# Mutational analysis of a nanobody designed against a DUF5615 protein

The target is a DUF5615 domain-containing protein from the Patescibacteria group.

Target sequence: MTLFLLDENLSPHLAIWLRHLGYAAKVARETNLKGRSDEDVVRWAQKHKAVILTSDLDFGEFFYGKSLGAFGVIILRSRSQGIDSFKKILKTLHAGKVLKDKRLISSLLVADENNYRWRKFNIE

Starting nanobody (VHH), numbered sequentially along the chain: EVQLQASGGGLVQAGGSLRLSCAASGRPVSTAIAAWFRQAPGKEREFVTAIRLLTGRTSYTDSVKGRFTISRDNAKNTVYLEMNSLKPEDTAVYYCATKLSLFGGSELSPDSYNYWGQGTQVTVSS

A model of the two together, with the target as the first chain:
Amino acid sequence: MTLFLLDENLSPHLAIWLRHLGYAAKVARETNLKGRSDEDVVRWAQKHKAVILTSDLDFGEFFYGKSLGAFGVIILRSRSQGIDSFKKILKTLHAGKVLKDKRLISSLLVADENNYRWRKFNIE
Amino acid sequence: EVQLQASGGGLVQAGGSLRLSCAASGRPVSTAIAAWFRQAPGKEREFVTAIRLLTGRTSYTDSVKGRFTISRDNAKNTVYLEMNSLKPEDTAVYYCATKLSLFGGSELSPDSYNYWGQGTQVTVSS
């Protein structure tokens, strides 16, 4: 069962909706990560084999920078930033069985309402 | 703990320029966003500009676009605010602030920032 860790900028209703789809989901306030650095967030996700869910493109720079090792993150891209748009993106990923893929915990996924792209973590 | 020191304020005539600095010191802690806020007498603290320290991406409140430029020098752990074409309505105490994570809260909200400098006064005379 995939565990998602949601950015505080995402609606907590999105976590509830993911749980209804059969996934585990936590928002930052349900952990002790509030007020902690992005490095702490990544380390928490690595320890718990969680996939970070955020709408901030800059979060992907930790993945490309490779300074923190392998971790999983989905960046949701939407012009509206509304919960309905994010649900649509996640619904598409769910239907395609992407949210259950074991590679997700070590991958960067960038998704919008129409498309998604995988980036693998390269240790080299 | 991060300690922030803002400096570079002063008195300047309308149309003039100032450069503010915000130097970070103390224990090394990753910082995601550095920002400038300002507070005029009798008003609430308002967002001015921010920079994402990893990517260099910037944002500005509308009233300063084209006049103010935020920049960073990661080697010196310092963020700068270049203020040009200053107007009397720019008069305020300018505060720098840092946010440890992209993960929590809006960069526009003062409540999302973890560390604050003591501020530096900018006064623009007509």

All structures and binding outcomes described here come from computation rather than experiment.

## 1. Variant R52K

Swapped into the starting design, the R52K mutation leaves predicted binding essentially unchanged. Arg52, in the binder's CDR2, forms salt bridges with target Asp56 and Asp58 and rests against the latter. Lysine preserves these interactions, while binder Arg57 settles against Asp58. This acidic patch appears to accept either positive side chain. The starting design remains the running best.

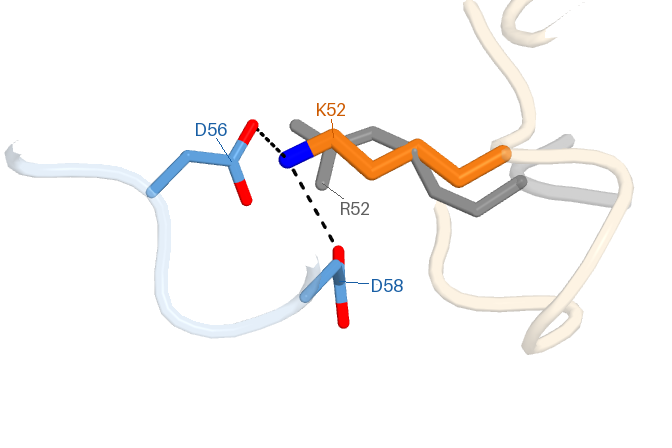
R52K beside target Asp56 and Asp58, with the old side chain in gray, the new one in orange and target residues in blue. Only one of the repeated predictions is pictured each time, with dashes for its possible hydrogen bonds; the description keeps to bonds found in a majority of the models.

## 2. Variant R57K/F103H

Against the running best, the R57K/F103H variant loses on predicted affinity. Arg57 in CDR2 ordinarily pairs with target Asp58. Phe103 in CDR3 occupies a largely hydrophobic pocket that includes target Leu5, Leu6, Val41, Ile52 and Phe59. The variant cannot be placed reliably on the target. Lysine conserves the charge, so the more polar histidine is the likelier cause, but the effects are not separated. Neither mutation is kept.

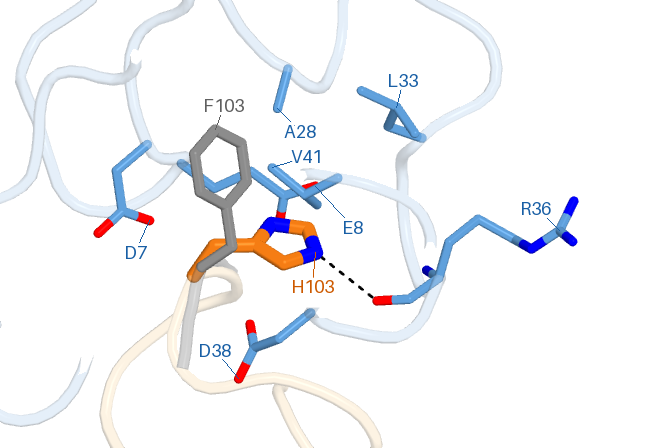
F103H with nearby target residues, including Asp7, Leu33, Asp38 and Val41.

## 3. Variant L102A

The L102A variant is predicted to perform worse against the target than the running best. Leu102 in CDR3 lies against target Asp38, Asp56, Asp58 and Phe59, and its backbone hydrogen-bonds to Asp38. With alanine, the binding geometry becomes uncertain. Alanine could make the same backbone bond, which suggests that leucine's nonpolar bulk is what matters. Leu102 stays.

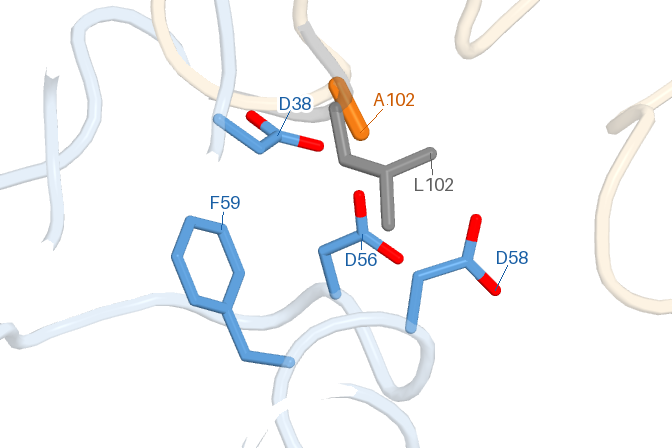
L102A among target Asp38, Asp56, Asp58 and Phe59.

## 4. Variant S30E/G104L

Once S30E and G104L are introduced, the nanobody becomes a tighter binder in the prediction. In CDR1, Glu30 exchanges serine's hydrogen bond to target Glu39 for a salt bridge with target Lys66, although it sits close to the like charge of Glu39. In CDR3, Gly104 only grazes target Asp7 and Glu8, whereas leucine reaches Leu33, Arg36 and Val41.

Binder Gly105 also gains a backbone hydrogen bond to target Glu8, while Leu102 loses side-chain contact with target Asp38 and Asp56. Covering nonpolar surface plausibly helps, but the gain belongs to the pair, which becomes the running best.

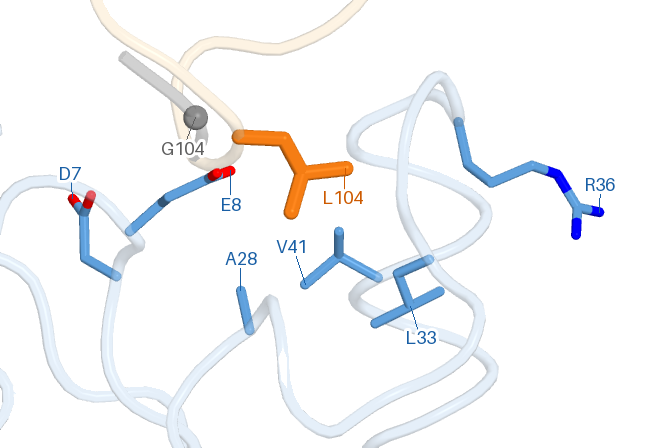
G104L with target Asp7, Glu8, Ala28, Leu33, Arg36 and Val41.

## 5. Variant E30M

Incorporating E30M is not expected to alter affinity appreciably. Methionine gives up the salt bridge with target Lys66, removes the repulsion near target Glu39 and leans on target Phe62. These changes may offset one another, and the tie suggests that the salt bridge is dispensable. Glu30 is retained.

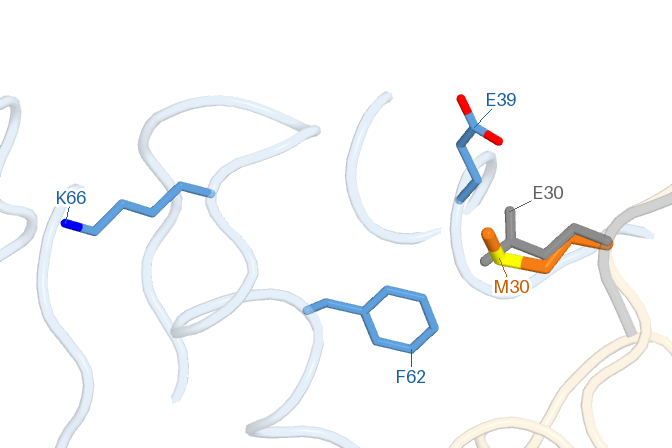
E30M near target Glu39, Phe62 and Lys66.

## 6. Variant L104R

Versus the running best, L104R is predicted to bind far worse. Leucine's contacts with target Leu33, Arg36 and Val41 give way to a complex with no dependable orientation. A long, positive side chain probably suits neither the nonpolar surface nor the neighboring target arginine. The mutation is discarded.

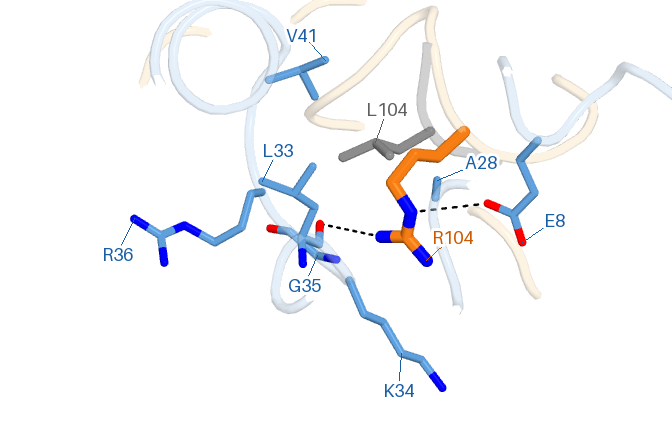
L104R with surrounding target residues, including Leu33, Lys34, Arg36 and Val41.

## 7. Variant N114L

Swapped into the running best, N114L impairs predicted binding. Asn114 in CDR3 hydrogen-bonds to the backbone of Gly35 in a target loop. Leucine has no polar side-chain group to replace that bond and makes no lasting contact with the target, which probably explains the loss. Asn114 is kept.

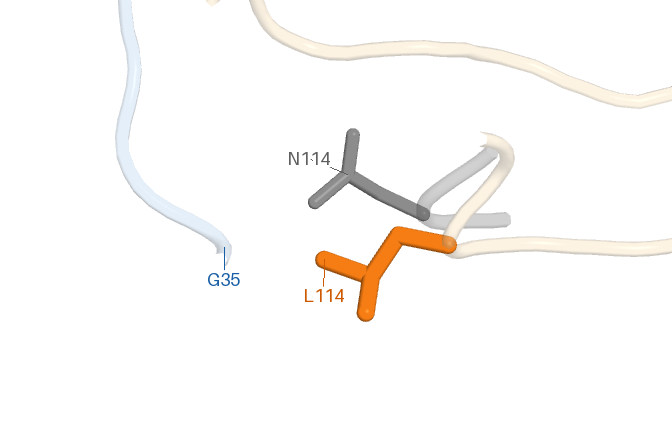
N114L beside target Gly35.

## 8. Variant S101Y

Against the running best, the S101Y variant loses heavily on predicted affinity. Ser101 in CDR3 sits against target Ser37 and hydrogen-bonds to Asp38, where a target loop enters a helix. No reliable binding mode emerges with tyrosine. Its ring is probably too large for this close approach and would carry the hydroxyl well beyond serine's position. Serine stays.

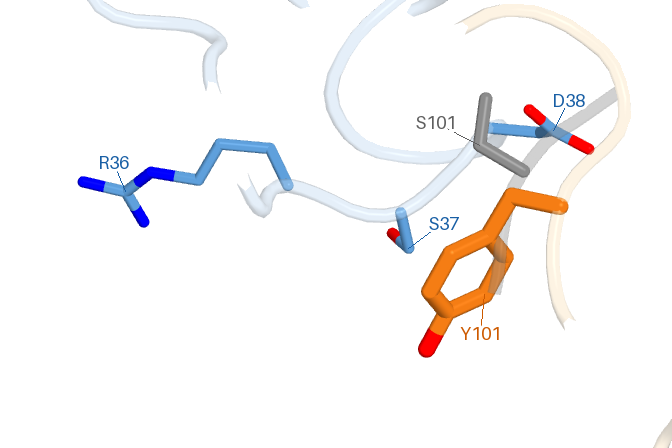
S101Y beside target Arg36, Ser37 and Asp38.

## 9. Variant L104P

The L104P variant is computed to perform far worse against the target than the running best, and its placement is unresolved. Proline lacks the reach that takes leucine to target Leu33, Arg36 and Val41. Its ring may also distort CDR3 between binder residues 103 and 105, whose backbones both bond to target Glu8. Leu104 is retained.

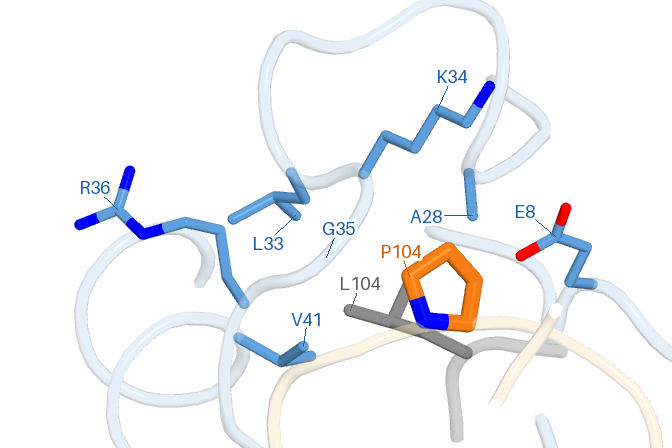
L104P laid onto the earlier design's pose, near target Glu8, Leu33, Arg36 and Val41.

## 10. Variant L54K/F103N

Once L54K and F103N are introduced, the nanobody becomes a much weaker binder in the prediction. Leu54 in CDR2 ordinarily touches target Glu61, and Phe103 fills the pocket around target Val41, Ile52 and Phe59. The variant has no well-defined bound arrangement. Lysine seems compatible with an acidic neighbor, whereas asparagine puts a small polar group in nonpolar surroundings, but neither mutation can be blamed individually. Both are dropped.

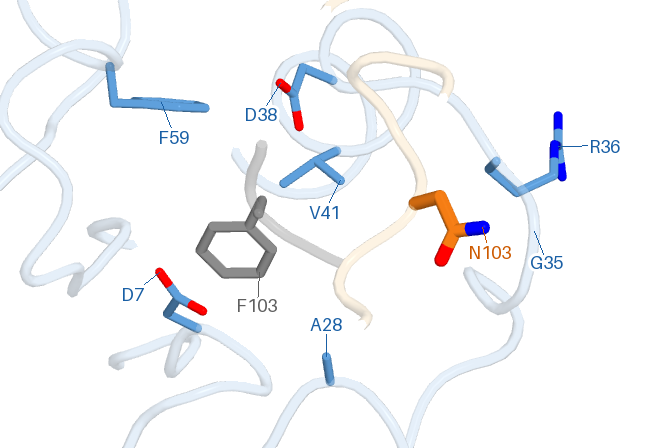
F103N laid onto the earlier design's pose, near target Asp7, Asp38, Val41 and Phe59.

## 11. Variant F103I

Incorporating F103I is expected to boost affinity greatly. Isoleucine keeps phenylalanine's contacts with target Asp7 and Phe59 and the backbone-to-backbone hydrogen bond with Glu8. It gives up contact with target Leu5, Leu6, Val41 and Ile52, along with a backbone bond to Asp38.

These losses do not explain the gain. One possibility is that a compact, branched hydrophobic residue lets the loop sit with less strain. The variant becomes the running best.

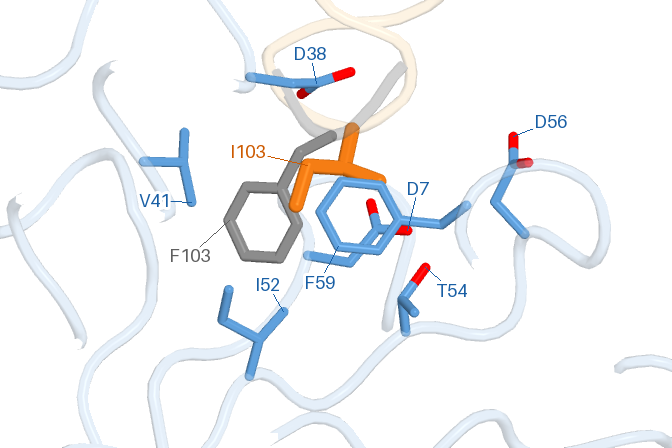
F103I among target Asp7, Asp38, Val41, Ile52, Thr54, Asp56 and Phe59.

## 12. Variant L100I/I103R

Versus the running best, L100I/I103R is predicted to bind far worse. Leu100 in CDR3 ordinarily rests on target Ser37, and Ile103 on target Asp7 and Phe59, but the variant's position on the target is indeterminate. L100I merely moves a branch, whereas I103R brings a charge into the pocket and is probably more disruptive, though this pair cannot establish that. Neither is carried forward.

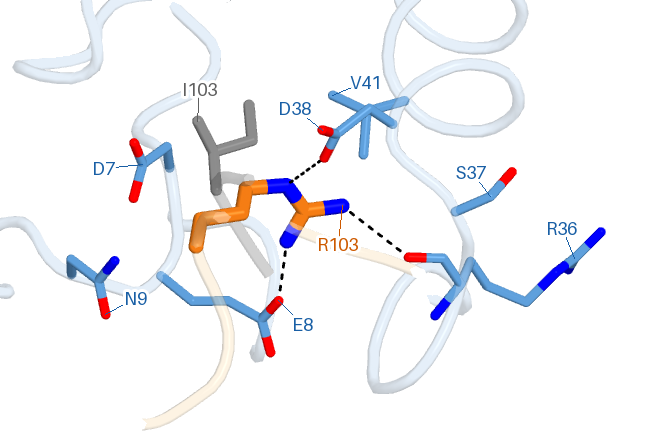
I103R with nearby target residues, including Asp7, Glu8, Asp38 and Val41.

## 13. Variant L104R

Swapped into the running best, which now carries Ile103, L104R severely impairs predicted binding. Leucine here touches target Glu8 as well as Leu33, Arg36 and Val41, and arginine again yields no trustworthy complex. The site's apparent intolerance of this charged residue thus holds with either phenylalanine or isoleucine at binder position 103. Leucine stays.

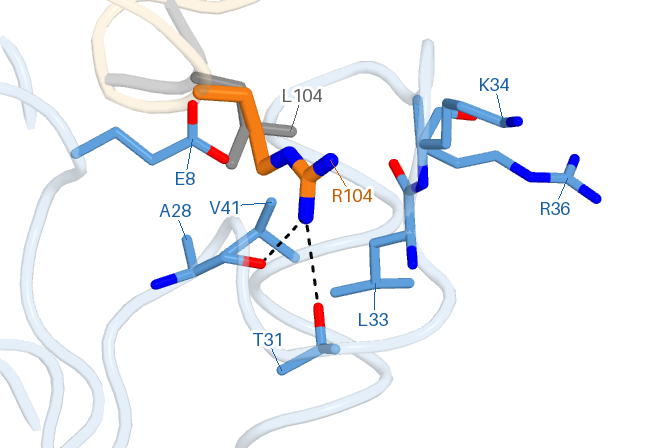
L104R with surrounding target residues, including Glu8, Leu33, Arg36 and Val41.

## 14. Variant L54R

Against the running best, the L54R variant wins on predicted affinity. Where leucine touches target Glu61, arginine forms a salt bridge with Glu39 and lies against Phe62. Binder Glu30 gains contact with target Ser37 and Glu39, and Leu102 with target Asp38.

Arginine probably suits this site because its long chain can cover an aromatic surface while delivering a positive charge to a carboxylate. The variant becomes the running best.

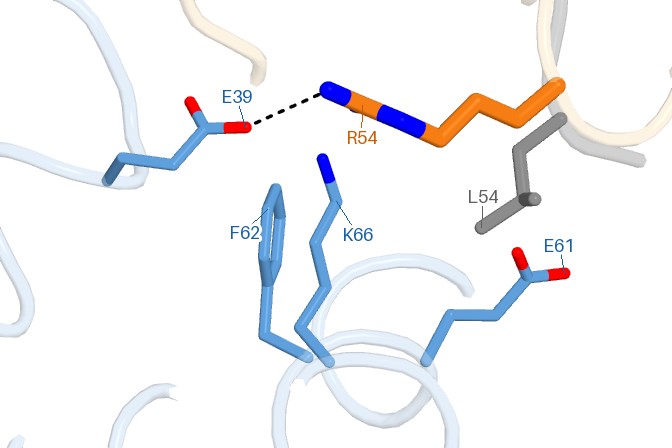
L54R near target Glu39, Glu61, Phe62 and Lys66.

## 15. Variant I103R

The I103R variant is predicted to perform far worse against the target than the running best. Arginine retains isoleucine's contacts and adds salt bridges to target Asp7 and Asp56, contact with Val41 and a backbone bond to Asp38. The backbones of binder Leu100 and Leu102 also gain hydrogen bonds, to target Asp38 and Asn9 respectively.

However, Leu102 loses its packing against target Asp38, Asp56 and Asp58. That loss, together with the cost of stripping water from charged groups, may outweigh the new bonds. Ile103 is kept.

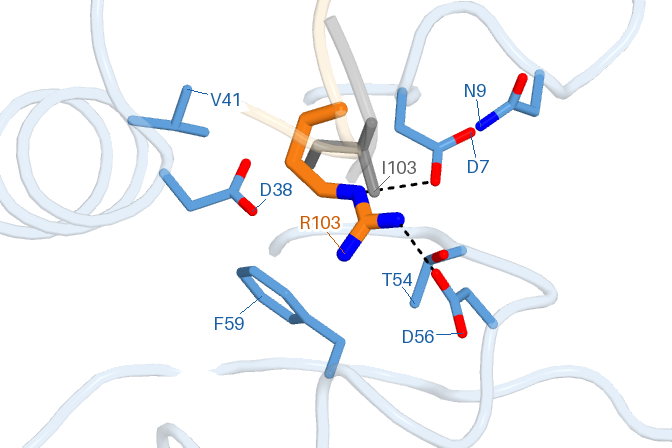
I103R among target Asp7, Asn9, Asp38, Val41, Thr54, Asp56 and Phe59.

## 16. Variant R54W/T55Y

Once R54W and T55Y are introduced into CDR2, the nanobody is modelled as a much weaker binder. Tryptophan forfeits arginine's interactions with target Glu39 and Phe62 and finds no stable replacement. Tyr55 still touches target Asp58 and Glu61, but trades threonine's hydrogen bond to Asp58 for one to the backbone of Phe62. Binder Leu102 also loses packing against target Asp38. Losing the polar links to this acidic surface probably matters, although each mutation's share is unknown. Both are discarded.

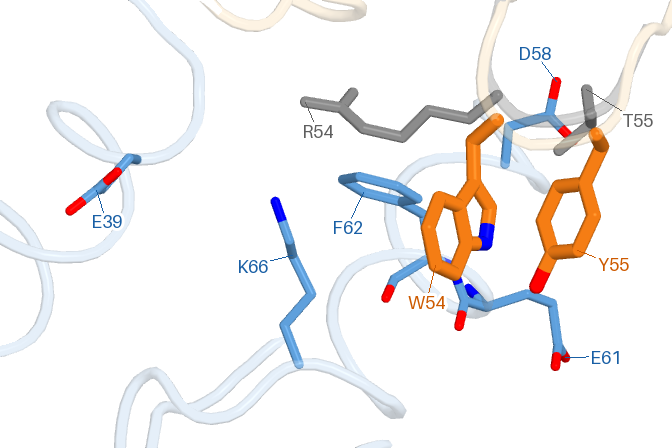
R54W and T55Y with target Glu39, Asp58, Glu61, Phe62 and Lys66.

## 17. Variant L102W/I103K

Incorporating L102W and I103K is expected to reduce affinity sharply. The original leucine and isoleucine both contact target Phe59 and neighboring aspartates, whereas the variant cannot be positioned with confidence. Tryptophan may crowd the site, and lysine may carry the same penalty as arginine at position 103. Either could account for the result, and neither is kept.

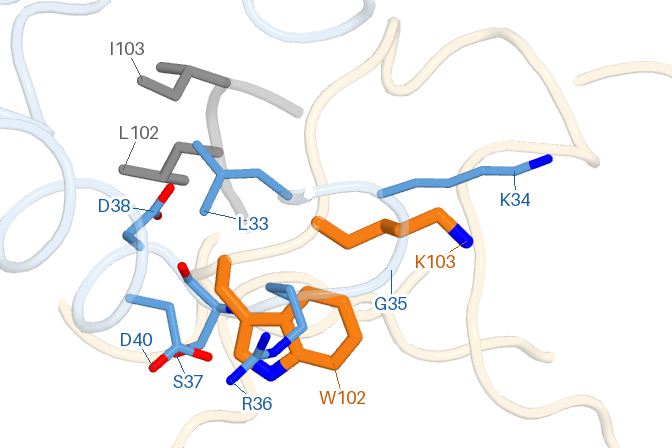
L102W and I103K laid onto the earlier design's pose, near target Arg36, Ser37, Asp38 and Asp40.

## 18. Variant L104F

Versus the running best, L104F is predicted to bind far worse. Phenylalanine retains target Leu33 and Val41 and reaches Ala28 and Lys34, but loses Glu8 and Arg36. Binder Ile103 gains contact with target Val41, and Leu102 a backbone bond to target Asn9. Meanwhile, binder Glu30 and Ser101 lose contact with target Ser37, and Glu30 again faces the like charge of target Glu39. The rigid ring appears to shift the interface unfavorably, so hydrophobicity alone seems insufficient. Leu104 stays.

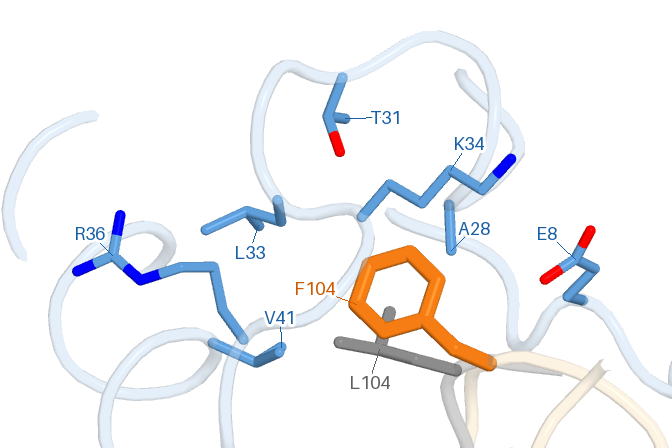
L104F with surrounding target residues, including Ala28, Leu33, Lys34 and Val41.

## What the predictions favor against this target

The best design overall is variant 14, which carries S30E, L54R, F103I and G104L. It is predicted to bind far better than the starting nanobody, and its interface is modelled with confidence.

Final sequence: EVQLQASGGGLVQAGGSLRLSCAASGRPVETAIAAWFRQAPGKEREFVTAIRLRTGRTSYTDSVKGRFTISRDNAKNTVYLEMNSLKPEDTAVYYCATKLSLILGSELSPDSYNYWGQGTQVTVSS

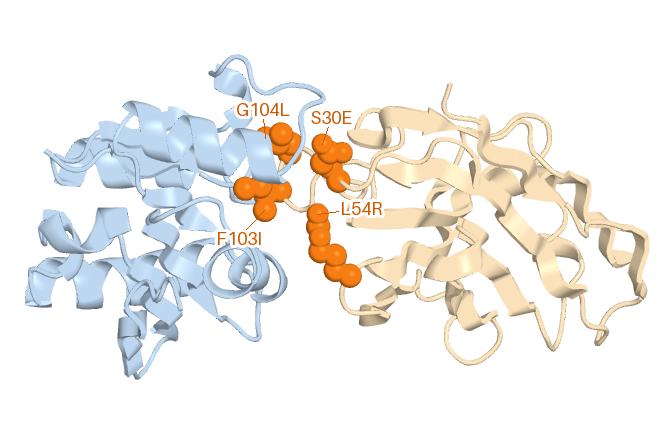
The final complex, with the target in pale blue, the binder in pale orange and side chains that differ from the start as orange spheres.

The predictions favor a CDR3 core of medium-sized aliphatic residues: Leu102 and Ile103 against target Phe59 and its neighboring aspartates, and Leu104 against target Leu33, Arg36 and Val41. The backbones of binder residues 102, 103 and 105 secure this core through hydrogen bonds to target Asp38, Glu8 and Asn9. Small polar side chains complete it, with Ser101 bonding to target Asp38 and Asn114 to target Gly35.

In CDR2, the predictions favor positive charge facing the target's acidic surface. Arginine or lysine serves at position 52 against target Asp56 and Asp58, and arginine at 54 reaches target Glu39 and Phe62. Thr55 and Arg57 both engage target Asp58, although neither is varied alone. Position 30 in CDR1 is more permissive, accepting glutamate or methionine.

The predictions disfavor alanine at binder position 102, tyrosine at 101, leucine at 114, and arginine, proline or phenylalanine at 104. Paired mutations also caution, less conclusively, against large aromatics at 54, 55 and 102 and polar residues at 103. Arginine at 103 is strongly disfavored even when it forms salt bridges, which suggests that a well-fitting nonpolar side chain matters more in this pocket than additional bonds.